User: A single arginine stands among the leucines and glutamates of this site on the transcriptional repressor SdpR, from Pirellulaceae. How does an antibody Fv meet it?

The target sequence is: MPPTSKSNDIFSAIAEPNRRGLVSLLARLGPMTVGAIVESTELSQPSVSKHLSVLFEVGVVSVDRQGKHRIYKLEAAKLKAVYDWSKSFESLWDHQLARIKTKAESRAFEARKNN

The starting Fv is: VH: EVQLVESGGGLVQPGGSLRLSCAASGFKNKRGSMHWVRQAPGKGLEWVASIIAALDATYYADSVKGRFTISADTSKNTAYLQMNSLRAEDTAVYYCARAFELRGGGLKYWGQGTLVTVSS VL: DIQMTQSPSSLSASVGDRVTITCRASQSVGDFLAWYQQKPGKAPKLLIYSADNLQSGVPSRFSGSRSGTDFTLTISSLQPEDFATYYCQQSLGYVYTFGQGTKVEIK

The two are predicted to dock like this:
């Protein structure tokens, strides 16, 4: 089950498209400062900082301080909760969903005929 | 309106050199990555080189490593491809492109291409 | 190096046909895959980014999908302006790799 929307809710943290984009950017390009992210994107520095704070709070990114710079790194292992949740529905993907739907529709049709 | 314009293509002898330029205009005051992609006549697309100015990082395809150098002058919003020791197989249209960084790095913006012909 | 194996290399189809082009990565690239359309004498045009997201201004008859390392571009009802060559491209990390292309010809 997804957690609540409070500070540990990873699903809320990655629901926003720009935050998913930042996760993808860090996955592609590796650890980056806020400045490098701002220079690489069309997001403002306040926006980047706010999004990174949200991701940091749930542990999806970590930060290392090197002098006056903060370097953000993706903690991809924290995304496993999303994978595990999605995977719990694996037996229902594609063919099984189609077969289950067809069978339910057939049962409803037969029930209607008998009444 | 955003635009990428390549220049500097032409005819050159094997072993020669050319310098390509890619001028970017209309982009916000941010330094995005710049990429060179080439296409030999009748052939498919081949990535050549990338520069990620925000990371001071450059990357090259194995086929051009040691012969080509990508650089950027971010004050002019221009990327360059210095091509040395040119070979016949480098004959291609050279496109510059810019990635859509928050959208998985897809190359959204492309120039018109500039033709490089390497022939005796 | 991540190889992108694209198939078929060419196909002929009629207006209105459903067209499917596939691209297989030699190793996982996540969702970091784009699809491009290129017409003769023109630069490529981004159609699909991040495997299944339609780029703004691209007709809704185009769609992308992923199953593991297999990627599919679908044109649900082929139009005359869809005559072109199509390329997949992975963008994981800093090194890009293109598929060899699929030429789509209208019968």
């Amino acid at each position: 089950m997804p957690p609540t929307s409070k500070s540990n809710d990873i699903f809320s943290a990655i629901a926003e498209p720009n935050r998913r984009g930042l996760v993808s950017l860090l996955a592609r390009l590796g650890p980056m400062t806020v400045g490098a992210i701002v220079e690489s994107t069309e997001l403002s520095q306040p926006s980047v900082s706010k999004h990174l704070s949200v991701l940091f709070e749930v542990g999806v990114v970590s930060v290392d301080r090197q002098g006056k710079h903060r370097i953000y790194k993706l903690e991809a292992a924290k995304l496993k909760a999303v994978y595990d949740w999605s995977k719990s529905f694996e037996s229902l993907w594609d063919h099984q969903l189609a077969r289950i739907k067809t069978k339910a529709e057939s049962r409803a049709f037969e029930a209607r005929k008998n009444n | 309106e955003v635009q990428l314009v390549e220049s500097g293509g032409g005819l050159v002898q094997p072993g020669g050199s050319l310098r390509l330029s890619c001028a970017a205009s209309g982009f916000k005051n941010k330094r995005g990555s710049m990429h060179w992609v080439r296409q030999a006549p009748g052939k498919g697309l081949e990535w050549v080189a990338s520069i990620i100015a925000a990371l001071d990082a450059t990357y090259y395809a194995d086929s051009v490593k040691g012969r080509f150098t990508i650089s950027a002058d971010t004050s002019k919003n221009t990327a360059y491809l210095q091509m040395n020791s040119l070979r016949a197989e480098d004959t291609a249209v050279y496109y510059c492109a810019r990635a859509f960084e928050l959208r998985g790095g897809g190359l959204k913006y492309w120039g018109q291409g500039t033709l490089v012909t390497v022939s005796s | 190096d991540i190889q992108m194996t694209q198939s078929p290399s060419s196909l002929s189809a009629s207006v209105g046909d459903r067209v499917t082009i596939t691209c297989r990565a030699s190793q996982s690239v996540g969702d970091f895959l784009a699809w491009y359309q290129q017409k003769p004498g023109k630069a490529p045009k981004l159609l699909i980014y991040s495997a299944d997201n339609l780029q703004s201004g691209v007709p809704s008859r185009f769609s992308g999908s992923r199953s593991g390392t297999d990627f599919t571009l679908t044109i649900s009802s082929l139009q005359p302006e869809d005559f072109a060559t199509y390329y997949c491209q992975q963008s994981l990390g800093y090194v890009y790799t293109f598929g060899q292309g699929t030429k789509v010809e209208i019968k």

Expert: Target R28 forms a salt bridge with VH E101 and hydrogen bonds with VL S91 and VL Y96, while VH L102 lies against G21, L22, T41 and L43. Numbering runs sequentially along each chain, and residues without VH or VL belong to the target. Every structure and outcome here is a computational prediction, with no experiment behind it.

User: What does VH K30R do in the first trial? The lysine rests against V38, E39 and E42 and hydrogen bonds to the backbone of T41, E42 and L43.

Expert: Predicted binding is essentially unchanged, so the start remains the incumbent. The arginine only grazes E39, suggesting that the lysine's hydrogen bonds add little here.

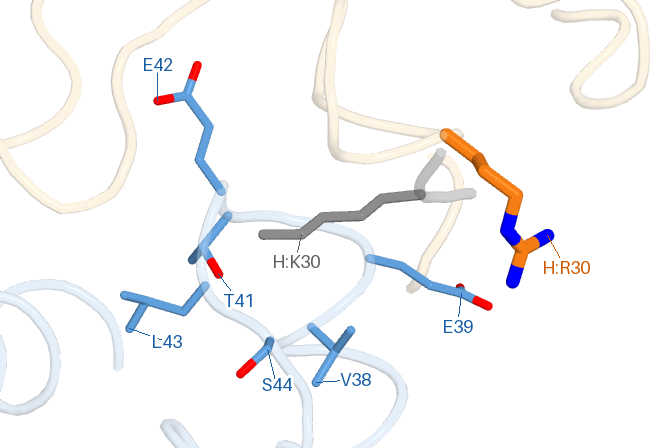
VH K30R beside target V38, E39 and T41 to S44, with the old side chain gray, the new one orange and the target blue. Dashes in these pictures mark polar contacts in a single prediction; the text follows the consensus of the predictions, so the two can differ.

User: And VH K30R/R103N with VL Y94F? VH R103 brushes N18, and VL Y94 touches L29 and hydrogen bonds to its backbone.

Expert: The predicted gain is large, and this becomes the incumbent. The Fv shifts: VH R30 hydrogen bonds to the L43 backbone, VH N103 skims E42, and VL F94 lies against R28 and L29. VH F100 gains T41, and VH E101 gains L25 and L29. Better nonpolar packing may contribute, but this trial cannot divide the credit.

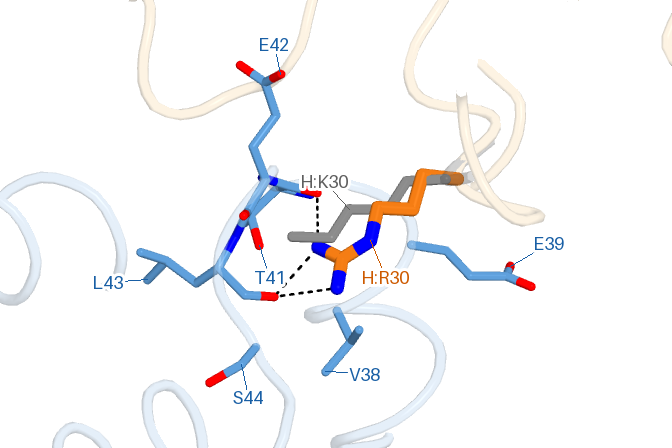
VH K30R near target V38, E39 and T41 to S44.

User: What about VH F100R with VL F32Q/S91W? VH F100 covers S40, T41 and E42, VL F32 meets R28, and VL S91 just reaches it.

Expert: Predicted affinity falls sharply, and the Fv cannot be placed reliably. Losing two aromatic rings or crowding R28 with tryptophan could each be responsible.

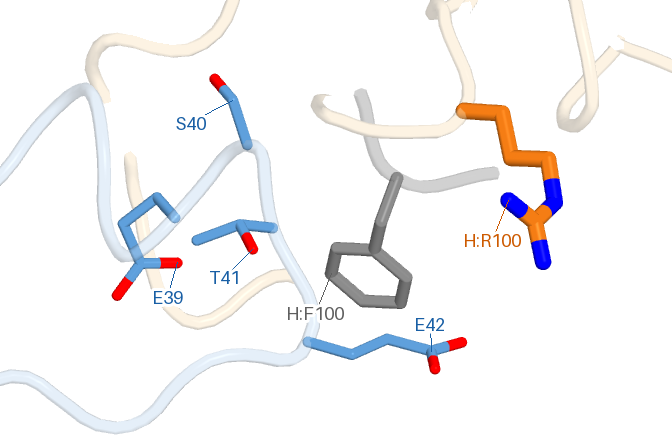
VH F100R by target E39 to E42.

User: Suppose VL F94Y restores the hydroxyl to the ring lying against R28 and L29?

Expert: Predicted binding is reduced. Tyrosine keeps both contacts and adds a hydrogen bond to R28, while VH G32 loses its backbone bond with E39 and VH N29 picks up contacts nearby. The hydroxyl may cost more to bury than its bond repays.

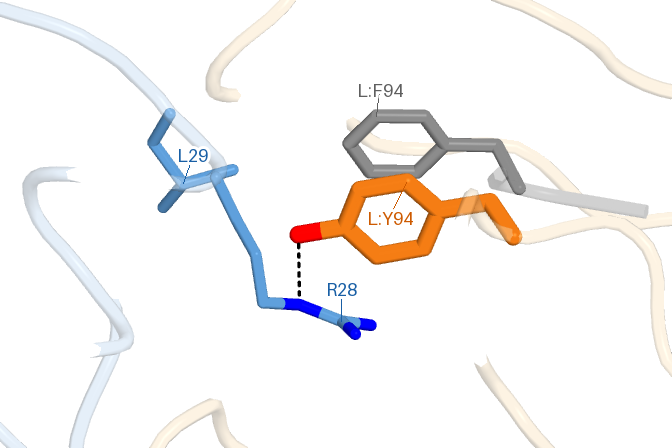
VL F94Y with target R28 and L29.

User: VH L102 nestles among N18, G21, L22, T41 and L43. How does VH L102F fare?

Expert: It brings a large predicted loss. Phenylalanine touches the same residues, but the Fv moves and VH G32 loses its backbone bond with E39. The ring is probably too bulky to sit as leucine does.

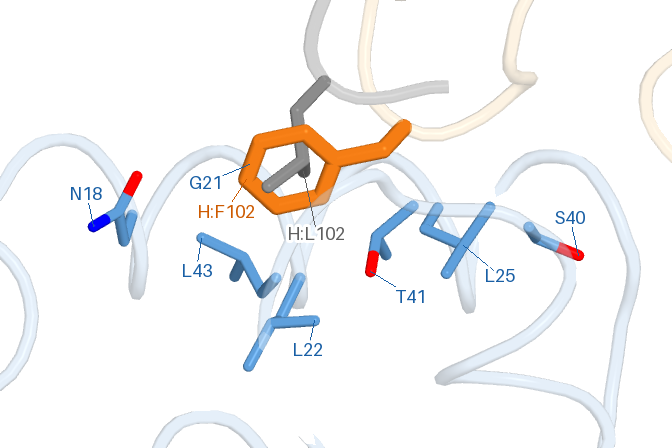
VH L102F among target N18, G21, L22, L25, T41 and L43.

User: VH N103 makes only glancing contact with E42. What happens with VH N103R?

Expert: The change is predicted to weaken binding greatly, leaving no dependable placement. So asparagine matters in the incumbent, though its slight contact does not explain why. Arginine's length or charge may be unwelcome near R20.

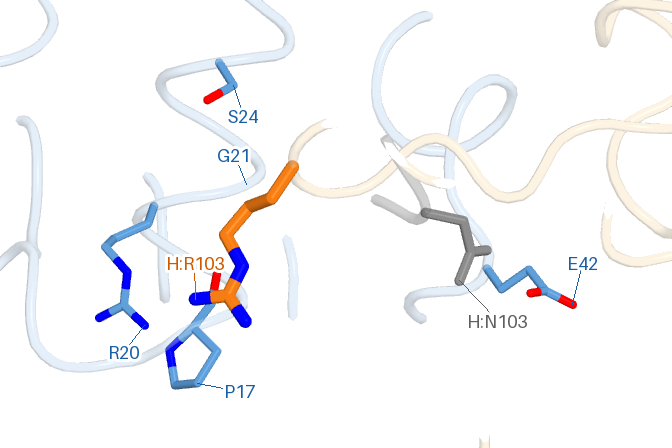
VH N103R overlaid on the incumbent's pose, near target P17, R20, G21, S24 and E42.

User: Next is VH A54S/F100H with VL F94D. VH A54 brushes L29, M32 and S40, VH F100 covers S40 to E42, and VL F94 meets R28 and L29.

Expert: Predicted binding is much reduced, and the docking becomes uncertain. All three changes add polarity, and a charge beside L29 may be costly, but none is isolated.

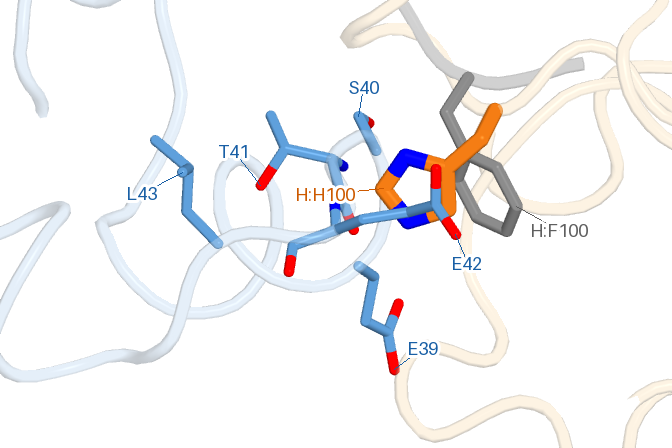
VH F100H overlaid on the incumbent's pose, beside target E39 to L43.

User: And VH L55I, where the leucine touches L29?

Expert: Predicted affinity rises, making this the incumbent. Isoleucine still touches L29, while VH I52 now reaches L29 and VH A54 settles against M32. Branching closer to the backbone may seat the loop better on this nonpolar patch.

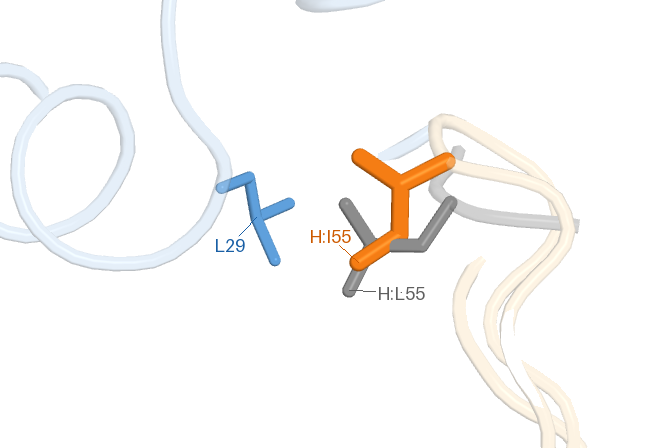
VH L55I against target L29.

User: What of VH L102T, at the leucine surrounded by N18, G21, L22, T41 and L43?

Expert: Predicted affinity drops steeply, and no trustworthy arrangement emerges. Threonine is probably too short and polar for this hollow. With the phenylalanine result, that suggests a need for both the right size and nonpolar character.

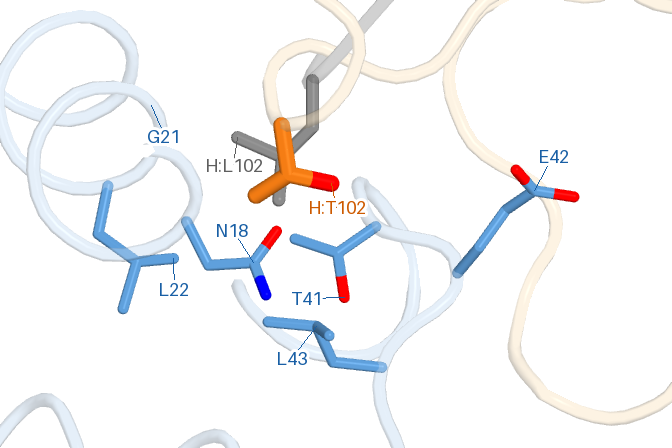
VH L102T amid target N18, G21, L22 and T41 to L43.

User: VH R31 leans on E39, forming a salt bridge and a backbone hydrogen bond. How does VH R31K compare?

Expert: Predicted binding is about level, and the incumbent keeps its arginine. Lysine preserves both bonds, and VH R30 adds one to the T41 backbone. Either positive side chain seems to serve.

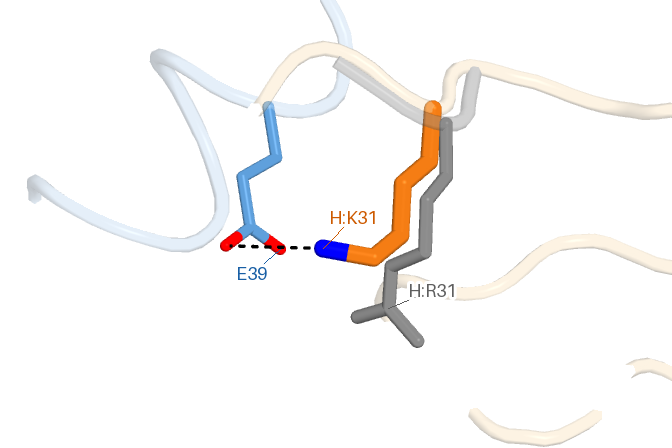
VH R31K facing target E39.

User: Consider VH L102F with VL D52S/F94L. VH L102 fills its hollow, VL D52 has no lasting contact, and VL F94 meets R28 and L29.

Expert: The predicted loss is large. VH F102 keeps the leucine's partners and VL S52 stays clear, but VL L94 only skims R28 and L29. The Fv shifts, losing backbone bonds to E39 and L43. VH L102F was already costly alone, so the VL changes cannot be judged.

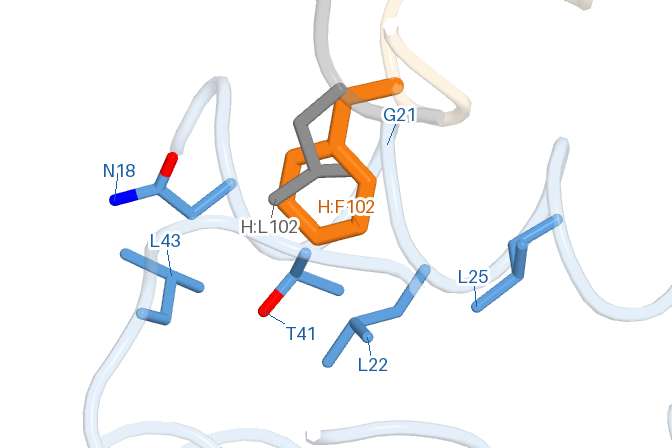
VH L102F surrounded by target N18, G21, L22, L25, T41 and L43.

User: How about VH K108R/Y109W with VL F94L? VH K108 forms a salt bridge with E42, VH Y109 touches and hydrogen bonds to it, and VL F94 spans R28 and L29.

Expert: Predicted binding is greatly reduced. VH R108 keeps the salt bridge, but VH W109 makes no stable contact, and VL L94 holds L29 without R28. VH R30 also loses its bond to L43. Looser contact at both E42 and R28 is a plausible cause, with the shares unknown.

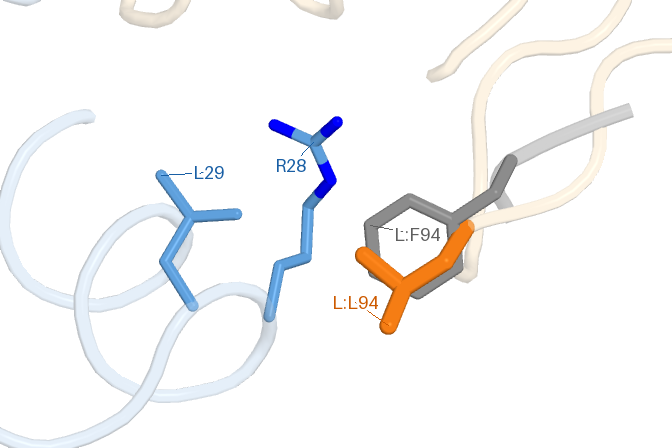
VL F94L next to target R28 and L29.

User: And VH R30N/I52M/K108R? VH R30 touches E42 and bonds to the L43 backbone, VH I52 touches L29, and VH K108 pairs with E42.

Expert: Together they are predicted to weaken binding severely, with no reliable fit. Asparagine may fall short of L43, or flexible methionine may sit poorly on L29, but the causes cannot be separated.

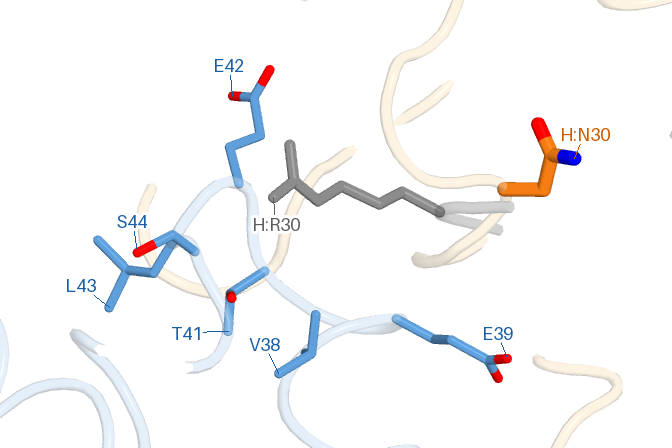
VH R30N overlaid on the incumbent's pose, near target V38, E39 and T41 to S44.

User: What does VH F100M/E101I/K108Y do? VH F100 covers S40 to E42, and VH K108 pairs with E42. VH E101 pairs with R28, touches L25 and L29, and makes a backbone bond with S40.

Expert: Predicted affinity falls heavily, and the binding geometry is unresolved. Removing two salt bridges is a likely reason, although the lost ring may also count.

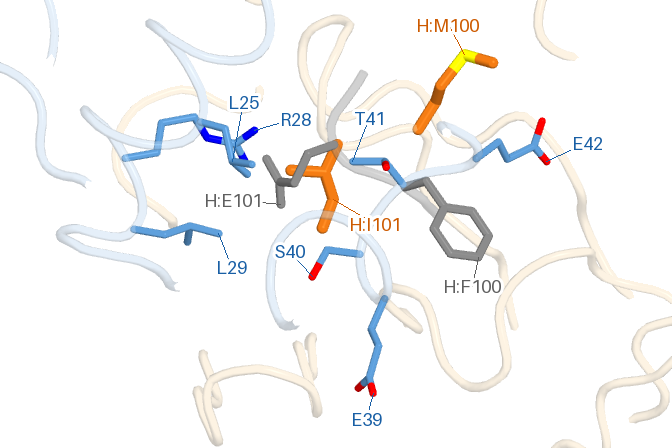
VH F100M/E101I near target L25, R28, L29 and E39 to E42.

User: Which design comes out best?

Expert: The one carrying VH K30R/L55I/R103N and VL Y94F. Its predicted binding is much improved over the start, with moderate confidence in the interface.

Its sequence is: VH: EVQLVESGGGLVQPGGSLRLSCAASGFKNRRGSMHWVRQAPGKGLEWVASIIAAIDATYYADSVKGRFTISADTSKNTAYLQMNSLRAEDTAVYYCARAFELNGGGLKYWGQGTLVTVSS VL: DIQMTQSPSSLSASVGDRVTITCRASQSVGDFLAWYQQKPGKAPKLLIYSADNLQSGVPSRFSGSRSGTDFTLTISSLQPEDFATYYCQQSLGFVYTFGQGTKVEIK

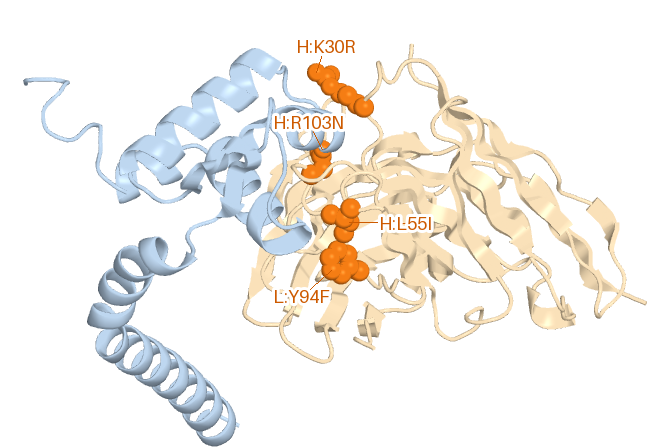
The final complex, with the target pale blue, the Fv pale orange and the changed side chains as orange spheres.

User: What does this target want from a binder?

Expert: The predictions favor leucine at VH 102, in the hollow by L22 and L43, and nonpolar cover around L29 from VL F94, VH I52 and VH I55. They also favor asparagine over arginine at VH 103.

Complementary charges surround that core: VH E101 for R28, arginine or lysine at VH 31 for E39, and VH K108 for E42. The rings of VH F100 and VH Y109 also meet E42. Keeping VH 100, 101, 108 and 109 looks prudent, though they change only in combinations.

The predictions argue against a bulky ring or a small polar residue at VH 102, and against tyrosine at VL 94, even with its extra hydrogen bond.